Editing a minibinder against an electron transfer flavoprotein domain

The target is an Agaricomycetes protein containing an electron transfer flavoprotein alpha/beta-subunit N-terminal domain. Its site is an exposed strand edge flanked by helices and loops. All structures and binding effects described here are computed, not measured.

Target sequence: MRLLVPVKRCVDYTVKIRVNPSQTGIDTKVKHSMNPFDEIAVEEAVRLREKHKDKIENIKLVSIGPKATSETIRAGLALGADEGVHVEIGEEDPQAEPLGVAKALAAIIKKDTAGVDLVIMGKQAIDGDNGMTGQMLAGLMGWGQATFASKVELLDGDKEVKVTREVDGGLEEMKVRLPAIITTDLRCVT

Starting 64-residue binder: GVEDFLASFAEFLEEFIEENGISSATFSVYFREALYDPDDDDDDDDDDREIKVKTYTVTASPPQ

Predicted structure:
């Protein structure tokens, strides 16, 4: 079973926005890091492999961004992923819109001769994306999806995953048939 | 796998850069292996020797 985790390089959430003394704009030389929602997705994929070592053979990262995004791929590898794909674009090129990102992910999945059984994604980017990429990818692939996952479990027979969500008053569980796309909540079980 | 993936992905990259108004895209594959590489001269830093990179570049013309 093979997992894919898209990750994004974002402005570090600890960075304060400053106006320079000449009042001409915001300081653009700021710290960047992996989107914390995507870091949670990587950690969930690694936890799933730890629980099912004989069944989960590969965790692949994918990121689309400028040259410095290689740092985000390497950070995800250090967390326990096995492979990374970096689609490098120019620093002055426009950021790919959610549909463009979803099309790139779909192409990577369809052209992967080893296959992809489960995509685990962060629900959104902290610097402005509202999380439509996962929904568009599910539509492009014709795959089922589950959102706001706090826990993901591989079920017996390796054909389904059980997704747990935290809701007001408790937990909800659902089954999703593989191949599938799962978006994680910030509070995934650790 | 990686070589087969790269051969089939180049065509997509050409379309991707045109549709998104991107001047060029470089496709890099990273893989984490503990395997020895005889051409790797990275003995001084054992922590980094496991990552290999293969890179392809596609450049689009501006839309007409």
């Amino acid at each position: 079973m093979r997992l894919l985790v898209p990750v994004k390089r974002c402005v570090d959430y600890t960075v304060k926005i400053r106006v320079n003394p000449s009042q001409t704009g915001i300081d653009t030389k700021v710290k960047h890091s992996m989107n914390p929602f995507d870091e949670i997705a990587v950690e969930e994929a690694v936890r799933l492999r730890e629980k099912h070592k004989d069944k989960i053979e590969n965790i692949k990262l994918v990121s689309i961004g400028p040259k410095a995004t290689s740092e985000t791929i390497r950070a995800g590898l250090a967390l326990g992923a096995d492979e990374g794909v970096h689609v490098e674009i120019g620093e002055e090129d426009p950021q790919a819109e959610p549909l463009g990102v979803a099309k790139a992910l779909a192409a990577i999945i369809k052209k992967d001769t080893a296959g992809v059984d489960l995509v685990i994604m962060g629900k959104q980017a902290i610097d402005g994306d509202n999380g439509m990429t996962g929904q568009m990818l599910a539509g492009l692939m014709g795959w089922g999806q589950a959102t706001f996952a706090s826990k993901v479990e591989l079920l017996d027979g390796d054909k389904e995953v059980k997704v747990t969500r935290e809701v007001d008053g408790g937990l909800e569980e659902m089954k999703v048939r593989l191949p599938a796309i799962i978006t994680t909540d910030l509070r995934c079980v650790t | 796998g990686v070589e087969d993936f790269l051969a089939s992905f180049a065509e997509f990259l050409e379309e991707f850069i045109e549709e998104n108004g991107i001047s060029s895209a470089t496709f890099s594959v990273y893989f984490r292996e503990a395997l020895y590489d005889p051409d790797d001269d990275d003995d001084d830093d054992d922590d980094d020797r496991e990552i290999k990179v293969k890179t392809y570049t596609v450049t689009a013309s501006p839309p007409q």

At the start, the binder's first strand pairs with the target's edge through backbone hydrogen bonds to target Asp82, Gly84, His86 and Glu88, while its first helix lies against the target helix carrying Ala104 and Lys111. Each round is compared with the template, meaning the best design so far. Residues belong to the binder unless marked as the target's.

1. With asparagine in place of Phe12, leucine in place of Thr26 and isoleucine in place of Phe27, predicted binding stays about level. In the template, Phe12 rests on target Lys103, Ala104 and Ala107, Thr26 pairs with target Glu88, and Phe27 covers target Val85 and Val87. The variant cannot be placed reliably, so contacts cannot explain the tie. The template stays.

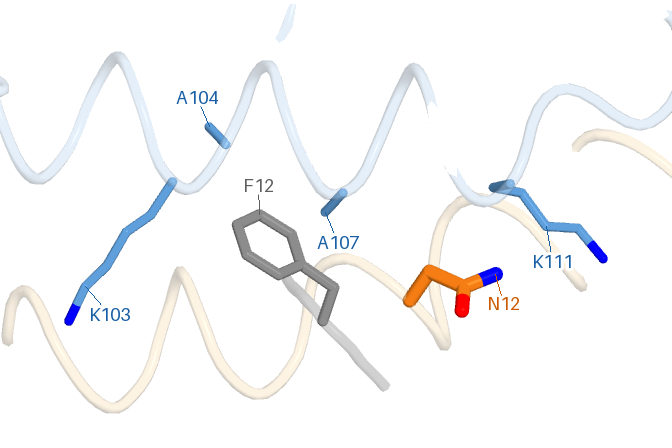
Asparagine in place of Phe12 near target Lys103, Ala104, Ala107 and Lys111, with the old side chain gray, the new one orange and target residues blue. Here and below, any dashes link polar atoms that lie close in one sampled model; the text counts only contacts that most of the models share.

2. Threonine in place of Gly1 and tryptophan in place of Phe12 bring no real departure from the template's predicted affinity. Position 1 has no lasting contact either way. The larger ring keeps target Ala104 and Ala107 and trades target Lys103 for Lys111, against which Ser8 stops packing. Gains and losses may cancel, and neither edit is kept.

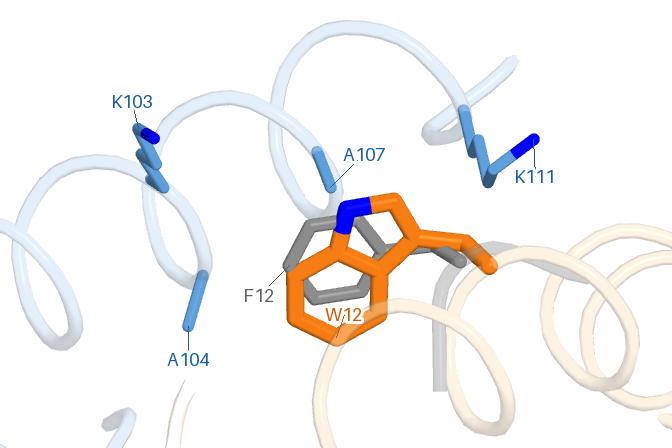
Tryptophan in place of Phe12, with target Lys103, Ala104, Ala107 and Lys111.

3. The binder with phenylalanine in place of Ile22 and asparagine in place of Ser23 is a predicted hit comparable to the template. Phe22 adds target Pro94 and Ala96 to the existing contacts with target Ile89 and Asp93, and Asn23 preserves the hydrogen bonding to that aspartate. Covering more of this loop apparently buys little, and both edits are dropped.

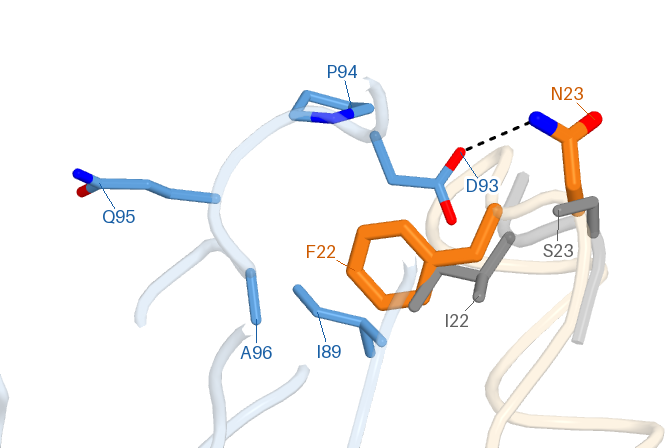
Phenylalanine in place of Ile22 and asparagine in place of Ser23, with target Ile89, Asp93, Pro94 and Ala96.

4. The variant with alanine in place of Phe9, aspartate in place of Glu19 and methionine in place of Phe31 shows a computed gain in affinity. Position 9 lets go of target Ala107, Ile108 and Lys111, and position 19 loses its salt bridge to target Lys103. However, Phe12 now reaches target Val87 and Ile108, Glu11 bridges to target Lys111, and Met31 leans on target Glu83, which Phe31 only grazed. Less bulk may let the helix settle differently, though no edit is isolated. All three enter the template.

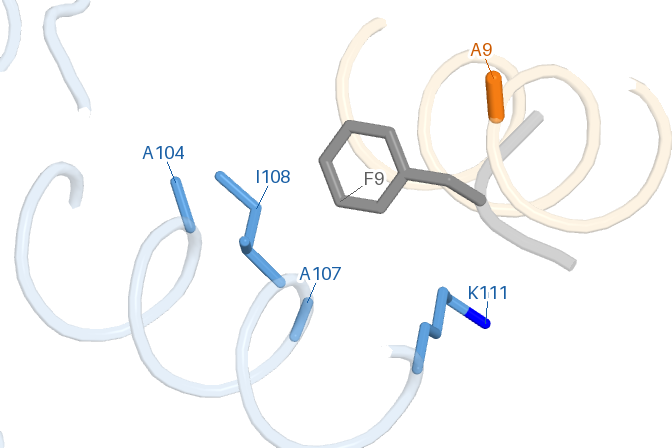
Alanine in place of Phe9, with target Ala104, Ala107, Ile108 and Lys111.

5. When isoleucine in place of Ser28 and alanine in place of Asp40 are introduced, the modelled complex is tighter. Ile28 keeps the backbone pairing with target His86 and adds side-chain contact with target Glu88, while position 40 remains off the interface. Isoleucine's preference for strands may help, although the two effects cannot be separated. Both carry forward.

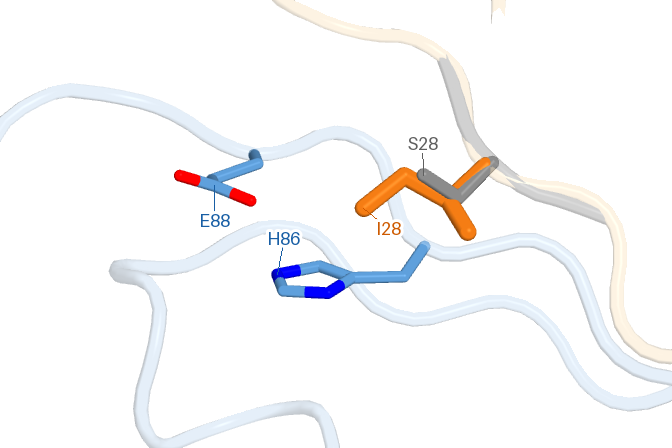
Isoleucine in place of Ser28, with target His86 and Glu88.

6. With leucine in place of Ile22 and valine in place of Tyr30, expected binding stays put. Leu22 retains target Asp93 but loses target Ile89. Tyr30 spreads across target Ser70, Ile73, Arg74, Gly84 and His86, whereas valine keeps only the isoleucine contact and the backbone bond to the glycine. The contacts do not explain why this costs so little. The template is unchanged.

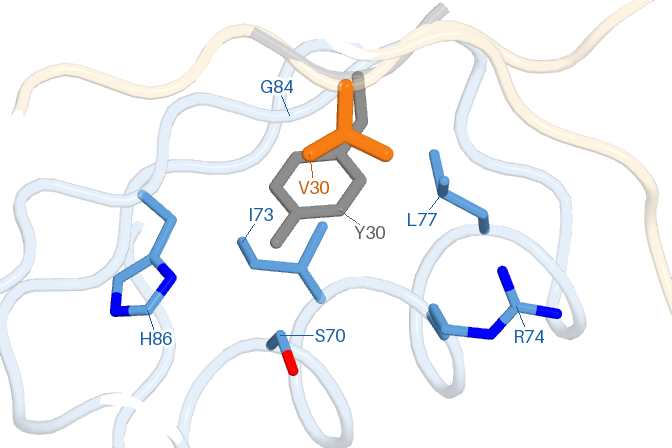
Valine in place of Tyr30, with target Ser70, Ile73, Arg74, Gly84 and His86.

7. Leucine in place of Ser8 and methionine in place of Ala25 bring a steep decline from the template's predicted affinity. Beforehand, Ser8 lies against target Lys111 and Ala25 just brushes target Glu88; afterwards, no dependable binding arrangement emerges. Both edits enlarge a small residue, so crowding at either position is plausible. Neither is kept.

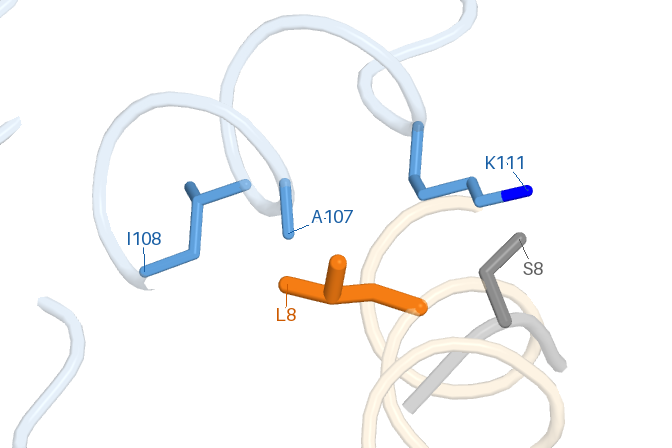
Leucine in place of Ser8, with target Ala107, Ile108 and Lys111.

8. The binder with phenylalanine in place of Tyr30 is predicted to be comparable to the template. The ring meets the same target residues, and Ile51 picks up target Leu77. The tyrosine hydroxyl therefore looks dispensable, but the edit is not adopted in this round.

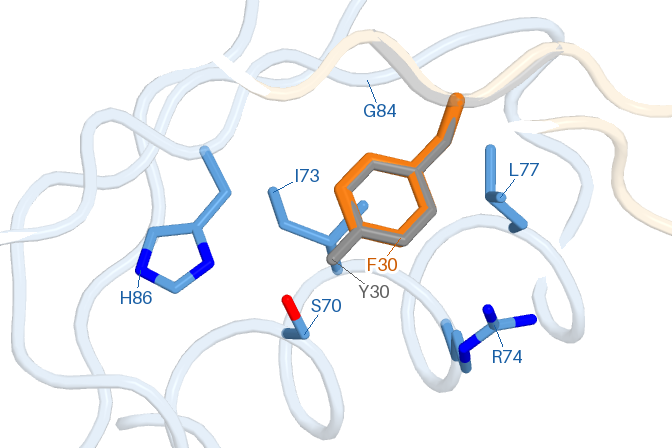
Phenylalanine in place of Tyr30, with target Ser70, Ile73, Arg74, Gly84 and His86.

9. The variant with glutamine in place of Ala25 shows a large computed loss in affinity. Alanine's marginal contact with target Glu88 hardly accounts for this, and the variant's position on the target is uncertain. Together with round 7, the result suggests that long side chains here disturb the binder's own packing or its strand pairing. Ala25 stays.

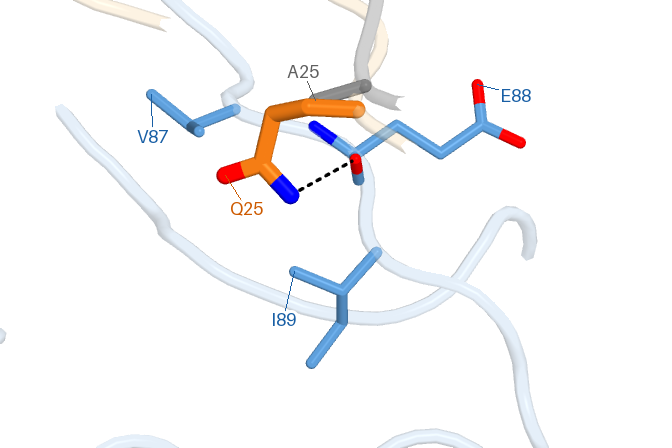
Glutamine in place of Ala25, with target Val87, Glu88 and Ile89.

10. When leucine in place of Val29 and phenylalanine in place of Tyr30 go in together, the predicted complex is tighter. Phe30 keeps the ring's contacts, and Leu29, like valine, only skims the target strand. Elsewhere, Glu15 gains a salt bridge to target Lys111, while Phe27 loses target Val87 and Ile28 loses target Glu88. Since Phe30 alone is neutral, Leu29 seems to make the difference, alone or with Phe30, perhaps by adjusting how the binder's helix sits on its sheet. Both join the template.

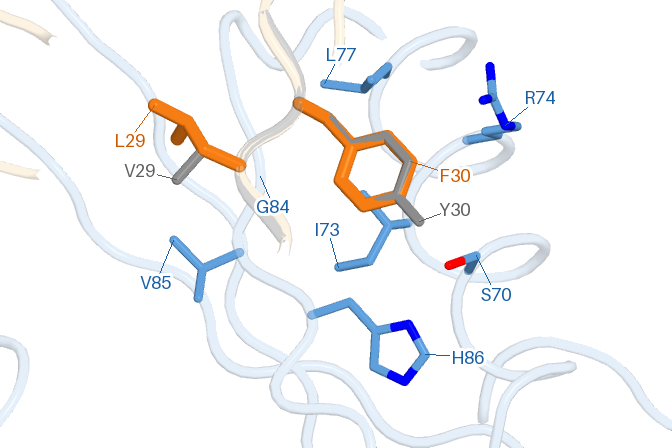
Leucine in place of Val29 and phenylalanine in place of Tyr30, with target Ile73, Arg74, Gly84, Val85 and His86.

11. With aspartate in place of Glu11 and serine in place of Phe12, predicted binding goes down sharply. The template's Glu11 bridges to target Lys111, and Phe12 nestles among target Val87, Ala104, Ala107, Ile108 and Lys111. The variant yields no trustworthy model of the complex. A shorter acid may reach the lysine poorly, and serine could hardly fill that largely nonpolar patch, but either edit could be responsible. Both are discarded.

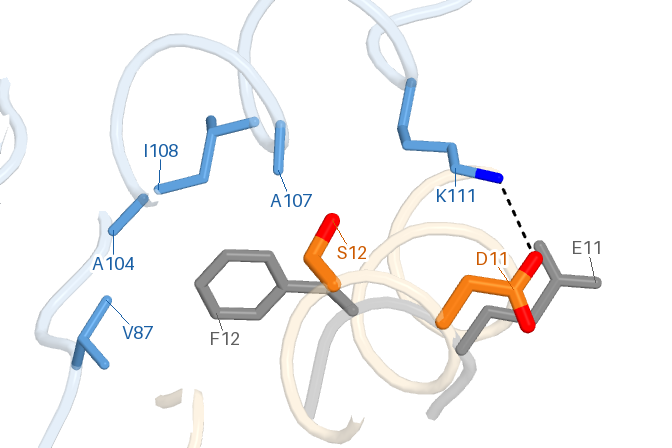
Aspartate in place of Glu11 and serine in place of Phe12, with target Val87, Ala104, Ala107, Ile108 and Lys111.

12. Tyrosine in place of Phe5 brings an improvement over the template's predicted affinity. The ring still rests on target Val85 and Asp112, and the residue now also hydrogen-bonds to target Lys60. The likely benefit is a hydroxyl that finds a polar partner without sacrificing the ring's packing. Tyr5 is kept.

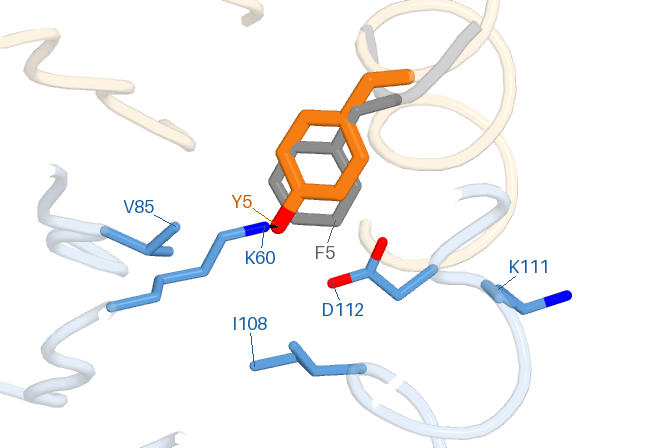
Tyrosine in place of Phe5, with target Lys60, Val85 and Asp112.

13. The binder with arginine in place of Ser23, valine in place of Phe27 and leucine in place of Met31 is a weaker predicted hit than the template. Position 23 has no stable contact before or after. Val27 scarcely reaches target Val85, which the ring covered, while Leu31 makes fuller contact with target Glu83. Tyr5 also loses target Lys60 and Asp112, so shrinking position 27 may loosen nearby packing, though it is not tested alone. None carries forward.

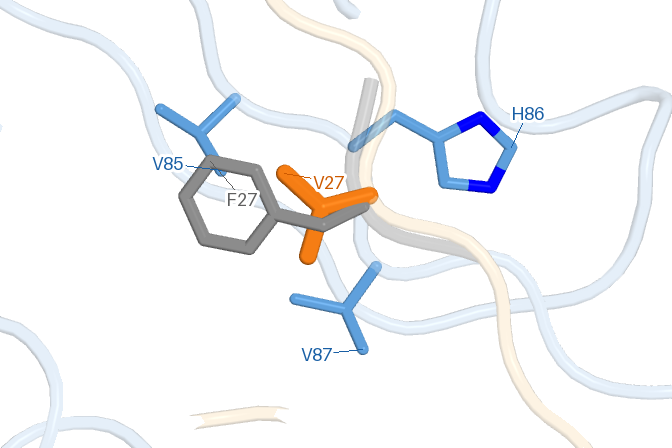
Valine in place of Phe27, with target Val85, His86 and Val87.

14. The variant with only arginine in place of Ser23 shows essentially no change in computed affinity. Neither residue holds on to the target in this template. That points to position 27, position 31 or both for the previous round's loss. Ser23 stays.

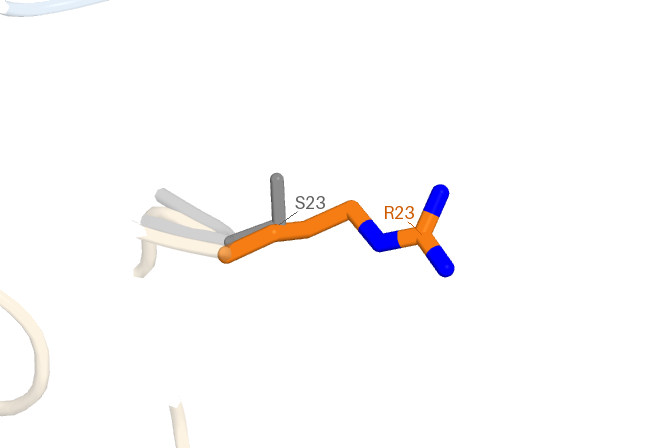
Arginine in place of Ser23, with no target residue near enough to draw.

15. When isoleucine in place of Thr26, lysine in place of Ile28 and alanine in place of Val53 are introduced, the complex is predicted to be far weaker. In the template, Thr26 and Ile28 pair with target Glu88 and His86, and Val53 touches target Leu77. The variant cannot be positioned with confidence. Disturbed strand pairing is a reasonable guess, but the edits are confounded, and all are dropped.

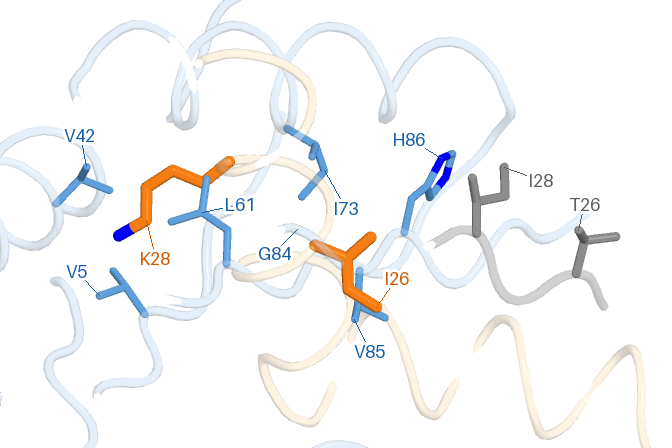
Isoleucine in place of Thr26 and lysine in place of Ile28, overlaid on the template's pose, with target Ile73, Gly84, Val85 and His86.

16. With glycine in place of Ser8 and proline in place of Ile22, expected binding goes down. Glycine gives up serine's hydrogen bond to the backbone of target Lys111, while Pro22 keeps target Asp93 and adds target Ile89. Tyr5 gains a hydrogen bond to target Asp112 but leaves target Val85. Glycine may loosen the helix, or proline may constrain the loop awkwardly. The template stands.

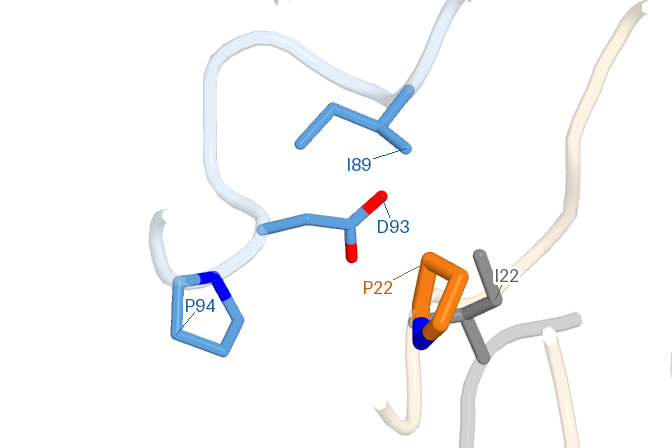
Proline in place of Ile22, with target Ile89, Asp93 and Pro94.

17. Alanine in place of Val53 and alanine in place of Pro62 bring an improvement over the template's computed affinity. Ala53, on the second strand, retreats to a glancing contact with target Leu77, and position 62 has no steady partner either way. Arg32 gains a hydrogen bond to the backbone of target Gly80, possibly because the smaller residue makes room, though neither edit can take sole credit. The result also makes Ala53 a less likely cause of the loss in round 15. Both edits are kept.

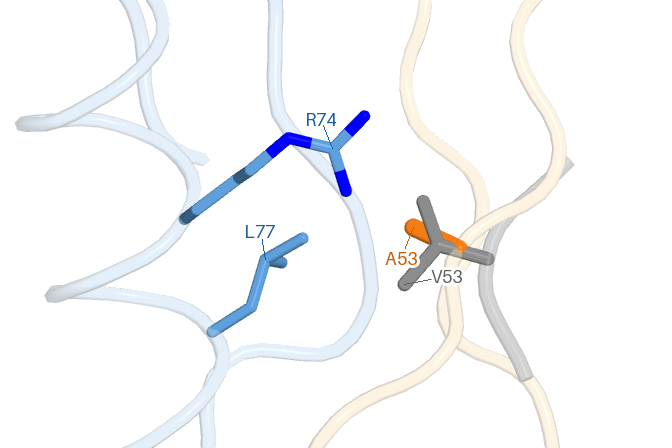
Alanine in place of Val53, with target Arg74 and Leu77.

The best design overall comes from round 17 and is predicted to bind far better than the start: GVEDYLASAAEFLEEFIEDNGISSATFILFMREALYDPDADDDDDDDDREIKAKTYTVTASAPQ

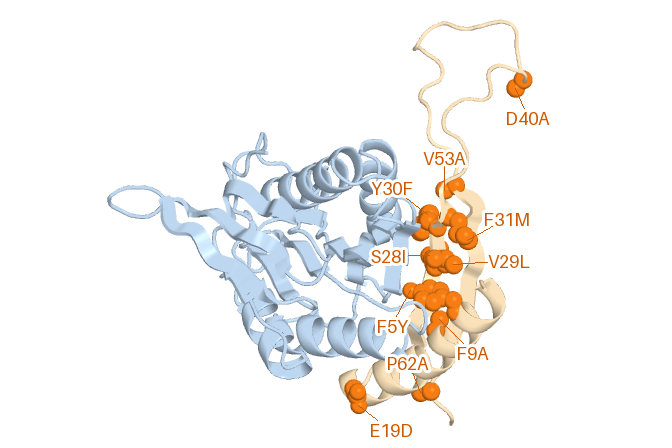
The whole final complex, with the target pale blue, the binder pale orange and side chains that differ from the start as orange spheres.

The predictions favor a binder that extends the target's sheet, with positions 26, 28, 30 and 32 pairing with target Glu88, His86, Gly84 and Asp82. Along that strand they favor a small residue at 25, phenylalanine at 27 over target Val85, and aliphatic residues at 28 and 29, although the evidence for 27 to 29 comes from combined edits. Position 30 accepts tyrosine, phenylalanine or apparently valine against target Ile73, and Arg32 reaches the backbone of target Gly80 and Ala81.

On the helix, the favored arrangement has tyrosine at 5 for target Lys60, aromatic rings at 12 and 16 over the nonpolar patch around target Val87 and Ala104, and Ser8, Glu11 and Glu15 around target Lys111. Loop positions 22 and 23 show little to gain. The predictions argue against a long side chain at 25, shrinking 11 and 12 together, and the tested combinations that put valine at 27, lysine at 28, or glycine or leucine at 8.